The target is the ferric uptake regulation protein from Alphaproteobacteria.

Target sequence: MHSRGKMWQAEVLDILRRRHGPVSAYDVLETLRKTHKNISPTTIYRALSALTKSGQVHRVESLNAFIACQCERHQHASILSICEQCGSVEESVDPDLVKGLSSVICKSGFSPMRHVIEVLGTCGSCRTGKAQS

Starting minibinder: GFESVEEMAAFFRRNMSAMGREFKERGLARLLNPVYFKMMEAEAKGVSPEEYAREFRRALRRAKRRLSPEDFEELIRGMRELARRASQ

Backbone model:
């Protein structure tokens, strides 16, 4: 892994941390192109893939977009709550819930590798009709 | 317009940035995103034109299963419209 690869990971993570919502791979590419005109889609793919593998980024599968991990432990068993009105994504982690899912699944002999748990709904702000900042 | 997925895949490969820009400007990025990221992967692996077309076909089949029929038709229409304008 070149040190430039770690530089791109840091740049991509910074973009995701500054955004209030999921960011597509295209939007990451275009944001970086404002300061690095010739950056390739390949560079973005590699950075996002590495950050996702390390748990620093979560892929929002239903939107095919990315968020920075919102918890300090960078776990892969996050529950993502996606607001259909404003697009916000909130991350929660519940080890007991994930353990329960694994218990049910493993009874059949299935061996889970990772969980993708996405719940679509309406966030508190949109539910009350109060659009703040 | 394109008569085959292979022709569409070749156009997509040559025009990835324009494709992404077009869909974002139309508010349709959600429809393109799953195809776009998958094809970034194919490009990173340096696949042959034949492999690229196979991966593109797989990405479209997946999109067809996951999108409503209306959204999938909009995705295809958007790509074909960009190709039509680019050939003028």
């Amino acid at each position: 892994m070149h040190s430039r690869g770690k530089m791109w990971q840091a740049e991509v993570l910074d973009i995701l941390r500054r955004r209030h919502g999921p960011v597509s791979a295209y939007d990451v590419l275009e944001t970086l192109r404002k300061t690095h005109k010739n950056i390739s889609p390949t560079t973005i793919y590699r950075a996002l893939s590495a950050l996702t593998k390390s748990g620093q980024v979560h892929r929002v599968e239903s939107l095919n977009a990315f968020i920075a991990c919102q918890c300090e432990r960078h776990q892969h068993a996050s529950i993502l709550s996606i607001c259909e009105q404003c697009g916000s994504v909130e991350e929660s982690v519940d080890p007991d819930l994930v353990k329960g899912l694994s218990s049910v699944i493993c009874k059949s002999g299935f061996s889970p590798m990772r969980h993708v748990i996405e719940v679509l709904g309406t966030c508190g702000s949109c539910r009350t009709g109060k659009a703040q900042s | 317009g394109f008569e085959s997925v292979e022709e569409m895949a070749a156009f997509f490969r040559r025009n990835m940035s324009a494709m992404g820009r077009e869909f974002k400007e139309r508010g349709l990025a959600r429809l393109l995103n799953p195809v776009y990221f998958k094809m970034m992967e194919a490009e990173a692996k340096g696949v042959s034109p034949e492999e690229y077309a196979r991966e593109f076909r797989r990405a479209l089949r997946r999109a067809k299963r996951r999108l409503s029929p209306e959204d999938f038709e909009e995705l295809i229409r958007g790509m074909r419209e960009l190709a039509r304008r680019a050939s003028q």

All structures and effects described here are computed predictions, and none has been verified by experiment.

The first variant is R21P, in the binder's first helix. The starting design, our initial template, has no reliable docked pose, so Arg21 has no known partner. As a result of R21P, predicted affinity is neither gained nor lost. The pose remains uncertain, which says little about how well proline fits, and the template stays.

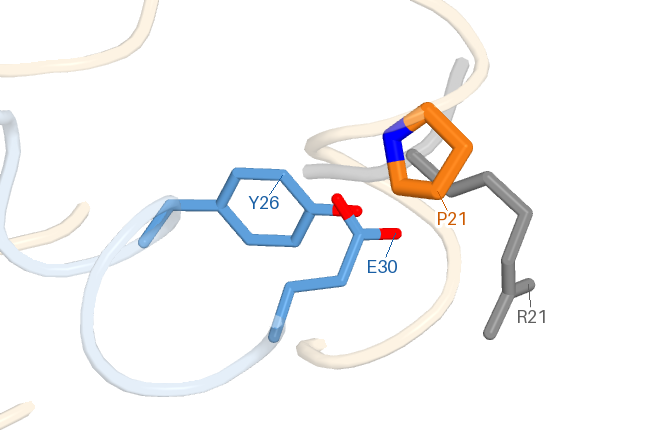
R21P near target Tyr26 and Glu30, with the old side chain gray, the new one orange and target residues blue. Here and below, any dashes link polar atoms that lie close in one sampled model; a bond that most other predictions lack is treated as absent in the text.

E41P changes a glutamate in the second helix, also without assignable contacts. This variant should bind less tightly than the template. It finds no dependable pose either. Proline lacks a backbone amide hydrogen and may disturb the helix.

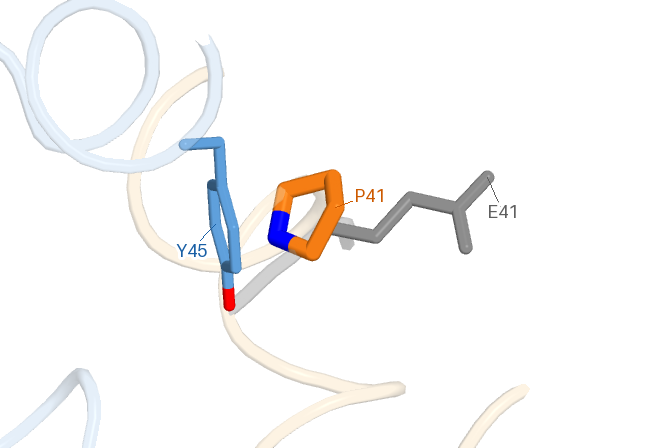
E41P beside target Tyr45, with the old binder laid onto the new pose.

Y36R swaps an aromatic side chain in the second helix, with no established partner, for a flexible, positively charged one. The binder's predicted hold on the target is weaker. Docking is still unresolved, so it is only a guess that losing a hydrophobic surface matters.

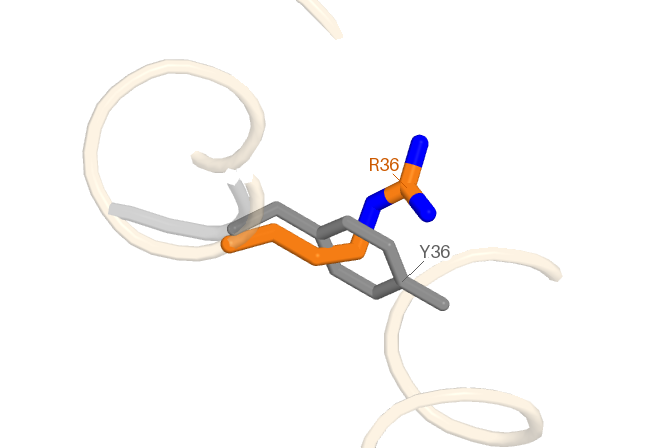
Y36R, with the old binder laid onto the new pose and no target residue close enough to draw.

N33K lengthens another second-helix residue of unknown contacts and adds a positive charge. With N33K, the binder is expected to grip the target worse. There is again no trustworthy interface to explain why, and the starting design remains the template.

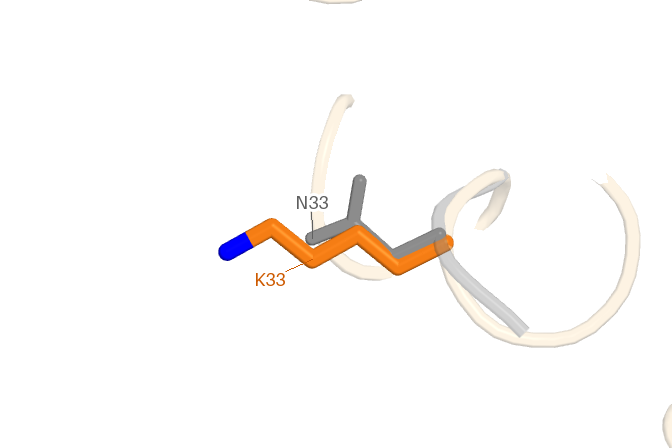
N33K, with the old binder laid onto the new pose and no target residue within drawing range.

Y36F removes just the hydroxyl from the binder's Tyr36, whose partners are undefined. The binding prediction improves greatly. A credible pose appears, with Phe36 against target Tyr26. Ring-on-ring packing suits that spot, but hardly explains such a large effect; a small change may be enough to tip an undecided design into one arrangement. This becomes the template.

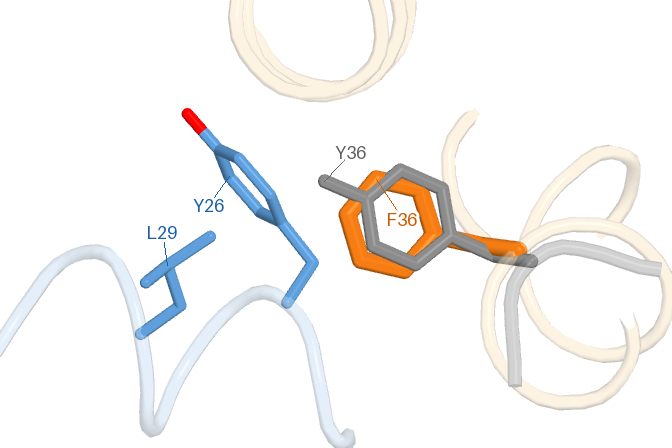
Y36F with target Tyr26 and Leu29.

F37D replaces the neighboring ring, which now nestles among target Ala25, Tyr45, Arg59 and Phe66. As a result, a great deal of predicted affinity is lost. The docking becomes unreliable. Aspartate could in principle pair with Arg59, but it probably cannot fill this largely hydrophobic patch, and burying its charge would be costly.

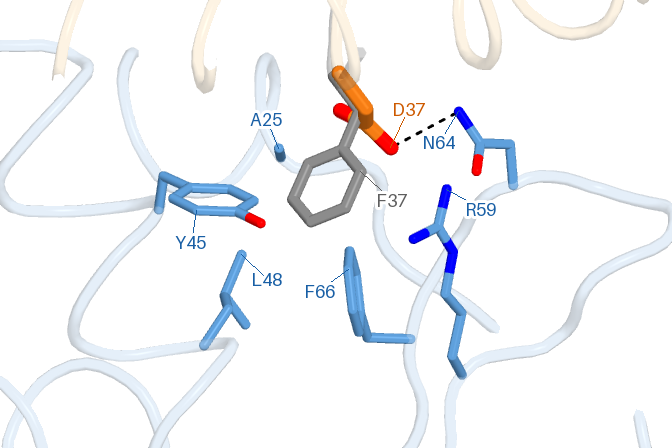
F37D with target Ala25, Tyr45, Leu48, Arg59, Asn64 and Phe66.

P34A + F37W + E41P alters three second-helix residues. Pro34 rests on target Asn64, Phe37 occupies the patch just described, and Glu41 lies against target Tyr45. The variant should bind far less tightly than the template, and it has no settled pose. Pro41 is a suspect, having already done harm alone, but the three effects cannot be separated.

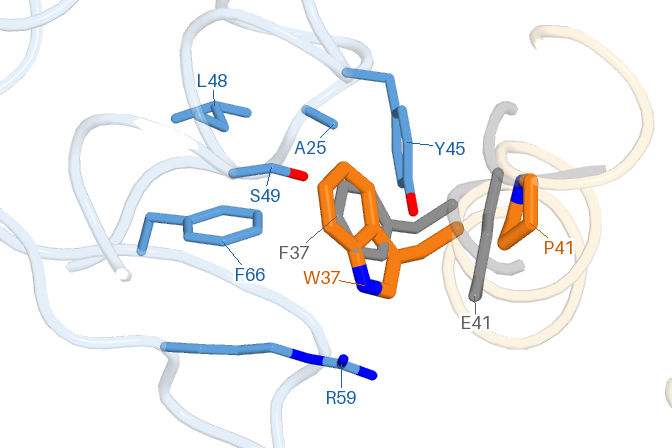
F37W and E41P with target Ala25, Tyr45, Leu48, Ser49, Arg59 and Phe66.

In G20Y + E41Q + A44E, the old Gly20 of the first helix grazes target Tyr26, Glu41 leans on target Tyr45, and Ala44 fits against target Thr42 and Tyr45. The modelled hold is much weaker, with no reliable docking. Putting larger side chains where glycine and alanine approach the target could cause crowding, though no single replacement can be blamed.

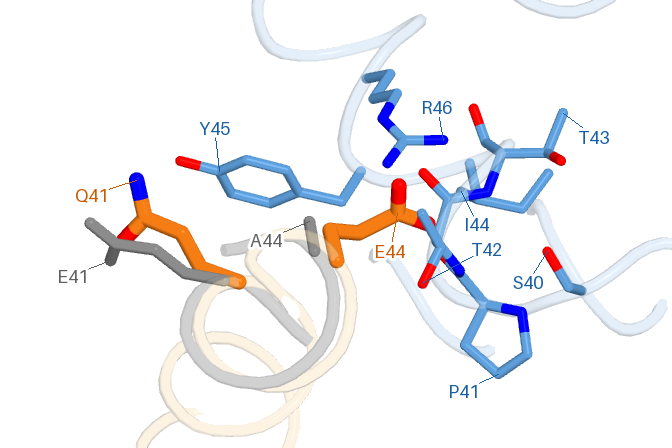
A44E and E41Q, laid onto the earlier design's pose, with the target stretch from Ser40 to Arg46.

K24Y replaces a first-helix lysine that lies along target Tyr26 and forms salt bridges with target Asp27 and Glu30. With K24Y, the binder is predicted to grip far worse, and the pose dissolves. Lysine likely does two jobs here, packing with its hydrocarbon stem and pairing with the acids through its tip. Tyrosine could pack, but it cannot supply the charge.

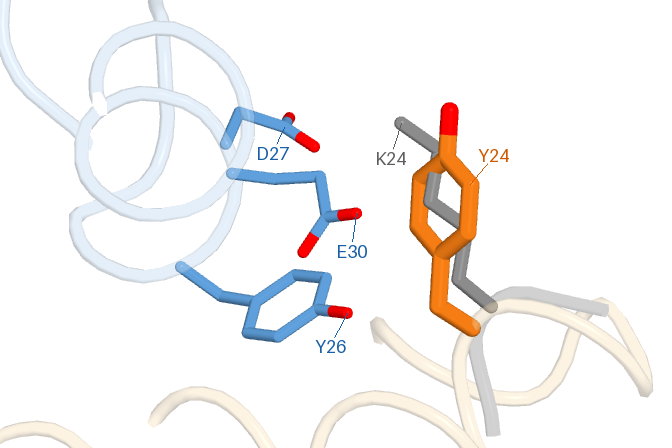
K24Y with target Tyr26, Asp27 and Glu30.

Next is S17R + G20D + F37Y. In the template, Ser17 of the first helix hydrogen-bonds to target Arg33, Gly20 brushes target Tyr26, and Phe37 sits in its hydrophobic patch. Predicted binding drops sharply, and no convincing pose remains. Each replacement offers a possible cause: arginine near target Arg33, aspartate near the target's acidic residues, or a hydroxyl in a nonpolar site.

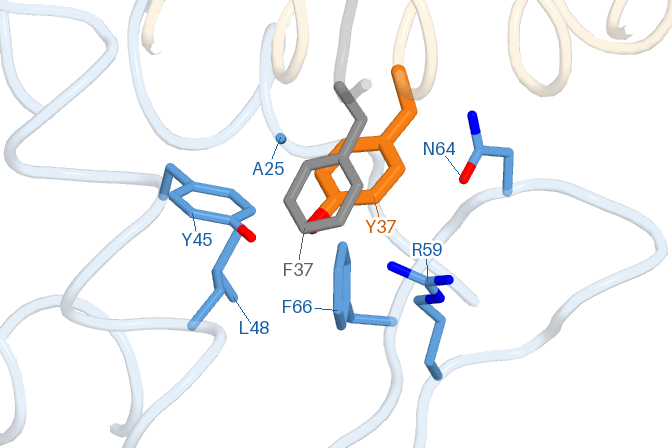
F37Y with target Ala25, Tyr45, Leu48, Arg59, Asn64 and Phe66.

F36L trades the ring lying on target Tyr26 for a smaller, branched hydrophobic side chain. As a result of F36L, much of the computed affinity is lost, along with the defined pose. This particular template may be so marginally docked that even a modest change in packing unsettles it.

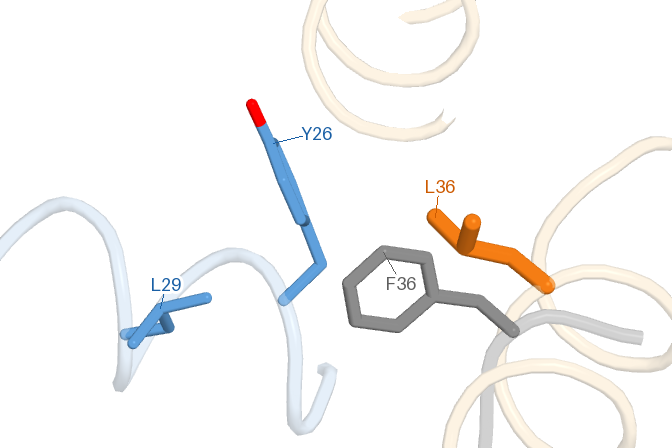
F36L with target Tyr26 and Leu29.

E41P now goes into the Phe36 template, where Glu41 contacts target Tyr45. The variant should bind far less tightly, and its placement on the target becomes uncertain. Proline has hurt in both backgrounds, plausibly by distorting the helix that presents binder residues 36, 37, 40 and 44. The template still carries only Y36F.

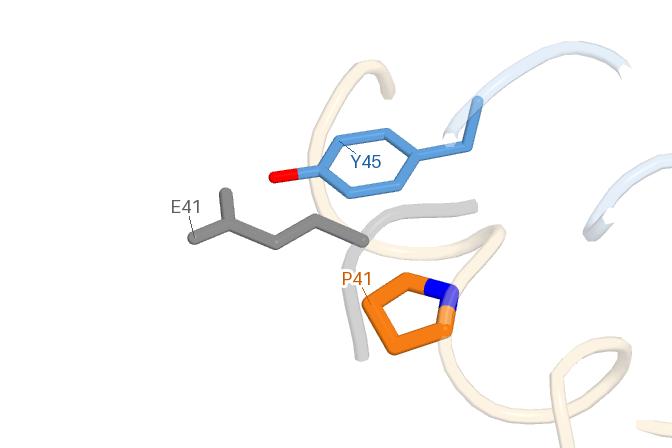
E41P, laid onto the earlier design's pose, beside target Tyr45.

E3L + A18R + P34Q combines distant sites. Neither Glu3, in a loop, nor Ala18, in the first helix, touches the target consistently, while Pro34 sits against target Asn64. In this variant, the predicted hold is stronger. Leu3 and Arg18 make no lasting target contacts, and Gln34 only skims Asn64. Elsewhere, binder Arg66 gains a hydrogen bond to the backbone of target Glu61, and Phe37 loses touch with target Arg59. The benefit may be indirect, through the binder's fold or positioning, and cannot be assigned to one replacement. All three enter the template.

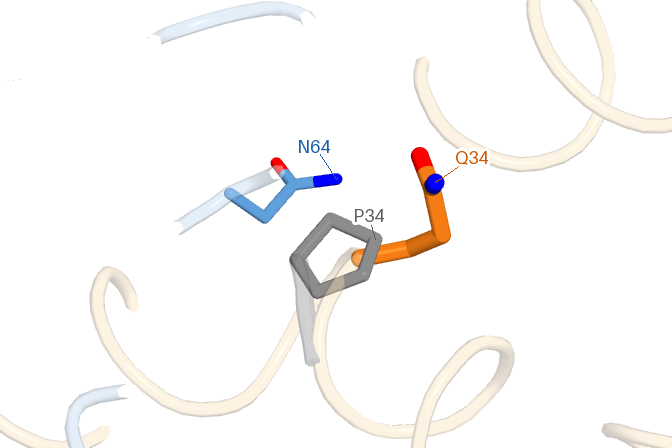
P34Q beside target Asn64.

R21Q changes a first-helix residue whose backbone hydrogen-bonds to target Tyr26. With R21Q, the binder is expected to grip about the same. Gln21 keeps that bond, and Phe37 regains contact with target Arg59. A bond made by the main chain need not depend on the side chain, which probably explains the tolerance. The template keeps Arg21.

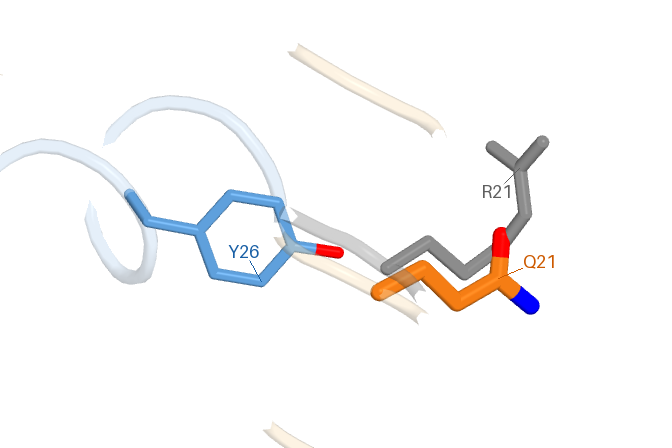
R21Q beside target Tyr26.

S17V exchanges the serine that hydrogen-bonds to target Arg33 for a small hydrophobic residue. The binding prediction improves. Val17 gives up the hydrogen bond and packs against target Arg33 and Pro41. The arginine's stem and the proline ring both offer nonpolar surface, and covering it seems worth more than a polar bond that competes with water. S17V is carried forward.

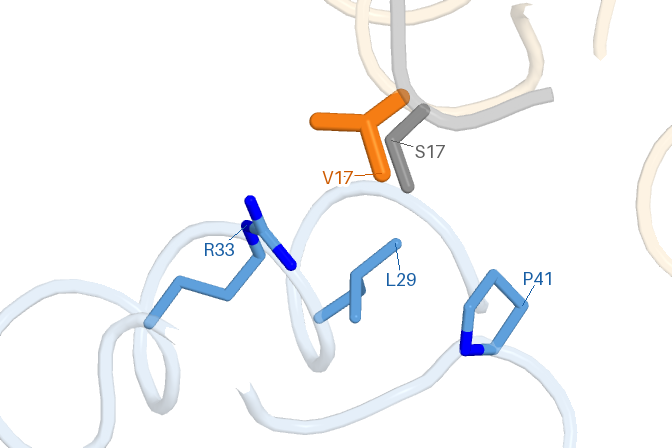
S17V with target Leu29, Arg33 and Pro41.

F36L returns on this updated template, where Phe36 still rests on target Tyr26. As a result of the replacement, predicted affinity is essentially neither gained nor lost. Leu36 also reaches Tyr26, although binder Met40 slips away from target Leu29 and Ile44. The same replacement was very damaging earlier, so the intervening changes seem to have made the interface more forgiving. Phe36 stays.

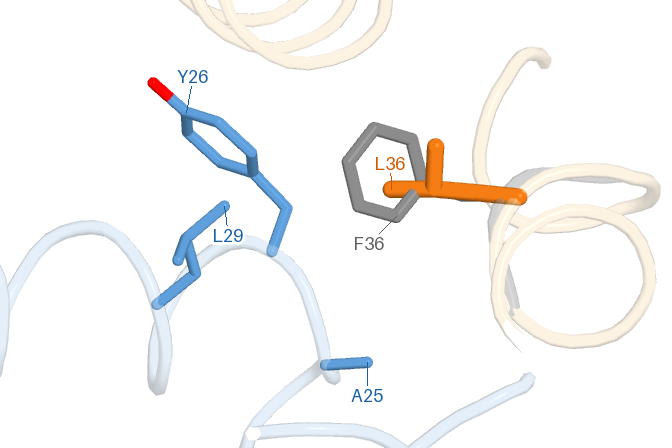
F36L with target Ala25, Tyr26 and Leu29.

F36Y restores the original hydroxyl to the ring facing target Tyr26. This variant should bind about as well as the template, which is retained. Tyr36 packs on Tyr26 just as phenylalanine does. The hydroxyl therefore appears compatible with the site, and the large early gain from removing it probably depended on the poorly docked background.

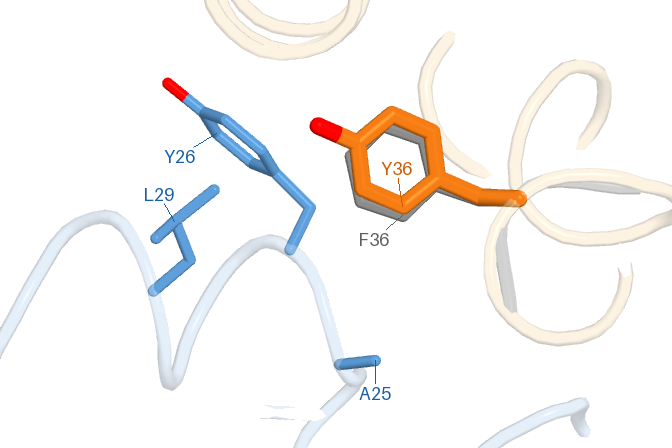
F36Y with target Ala25, Tyr26 and Leu29.

V17I + F37W + A44S enlarges three interface residues. Val17 touches target Arg33 and Pro41, and Phe37 currently contacts target Ala25, Tyr45, Leu48, Arg59 and Phe66. Ala44 meets target Thr42 and Tyr45, and its backbone hydrogen-bonds to target Arg46. The modelled hold is about unchanged. Ile17, Trp37 and Ser44 keep the same packing partners, but the Arg46 bond disappears, as does the contact between binder Met40 and target Leu29. These conservative replacements seem to fit, though gains and losses could be cancelling. None is adopted.

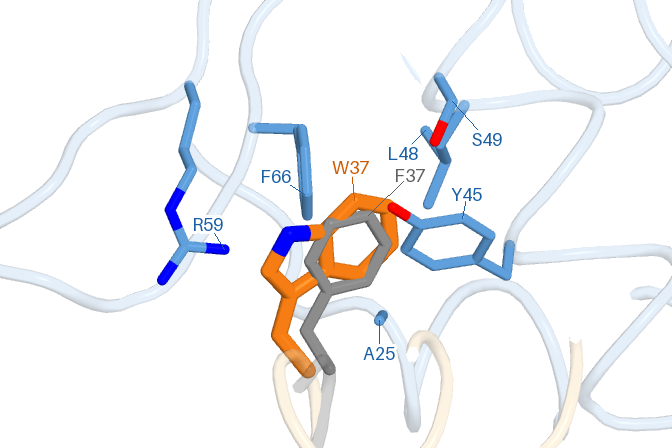
F37W with target Ala25, Tyr45, Leu48, Ser49, Arg59 and Phe66.

M16Y puts a ring in place of the first-helix methionine that touches target Pro41. With M16Y, the predicted grip is about the same. Tyr16 still covers Pro41, while other contacts shuffle. Val17 trades target Arg33 for Leu29, Phe36 picks up target Ala25, Met40 loses target Leu29, and Ala44 loses its bond to target Arg46. Either side chain apparently gives the proline enough nonpolar surface, and the template keeps Met16.

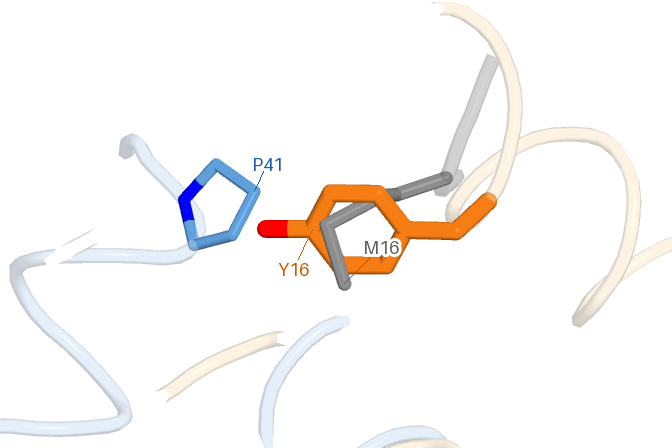
M16Y beside target Pro41.

The best design overall carries E3L + S17V + A18R + P34Q + Y36F. It has a well-defined modelled interface and is predicted to bind far better than the start.

Final sequence: GFLSVEEMAAFFRRNMVRMGREFKERGLARLLNQVFFKMMEAEAKGVSPEEYAREFRRALRRAKRRLSPEDFEELIRGMRELARRASQ

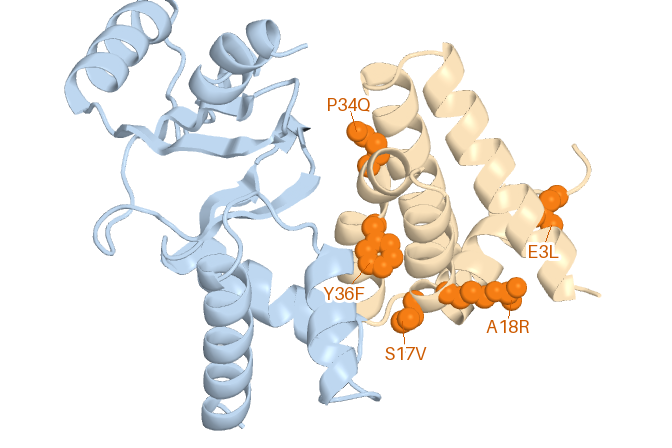
The whole final complex, with the target pale blue, the binder pale orange and side chains that differ from the start as orange spheres.

For this target, the predictions favor a hydrophobic face built from two helices, with a positive charge placed beside it. On the second helix, binder position 37 suits a large aromatic against target Ala25, Tyr45, Leu48, Arg59 and Phe66. Phenylalanine serves well, and tryptophan is tolerated in one combination. Met40, never varied, spans target Ala25, Leu29, Pro41, Ile44 and Tyr45. Position 36 needs to pack on target Tyr26, with phenylalanine the safest choice across backgrounds and leucine or tyrosine acceptable in the improved one. Glu41 and a small residue at 44 complete the packing around target Tyr45.

On the first helix, the predictions favor Lys24 opposite target Asp27 and Glu30, a compact hydrophobic residue such as valine at 17 against target Arg33 and Pro41, and methionine or tyrosine at 16 over that same proline. Position 21 contributes through its backbone and accepts either arginine or glutamine.

The predictions argue against aspartate at 37, arginine at 36, lysine at 33, proline at 41 and giving up the charge at 24. Larger residues at 20 and glutamate at 44 are also suspect, although they appear only in combinations.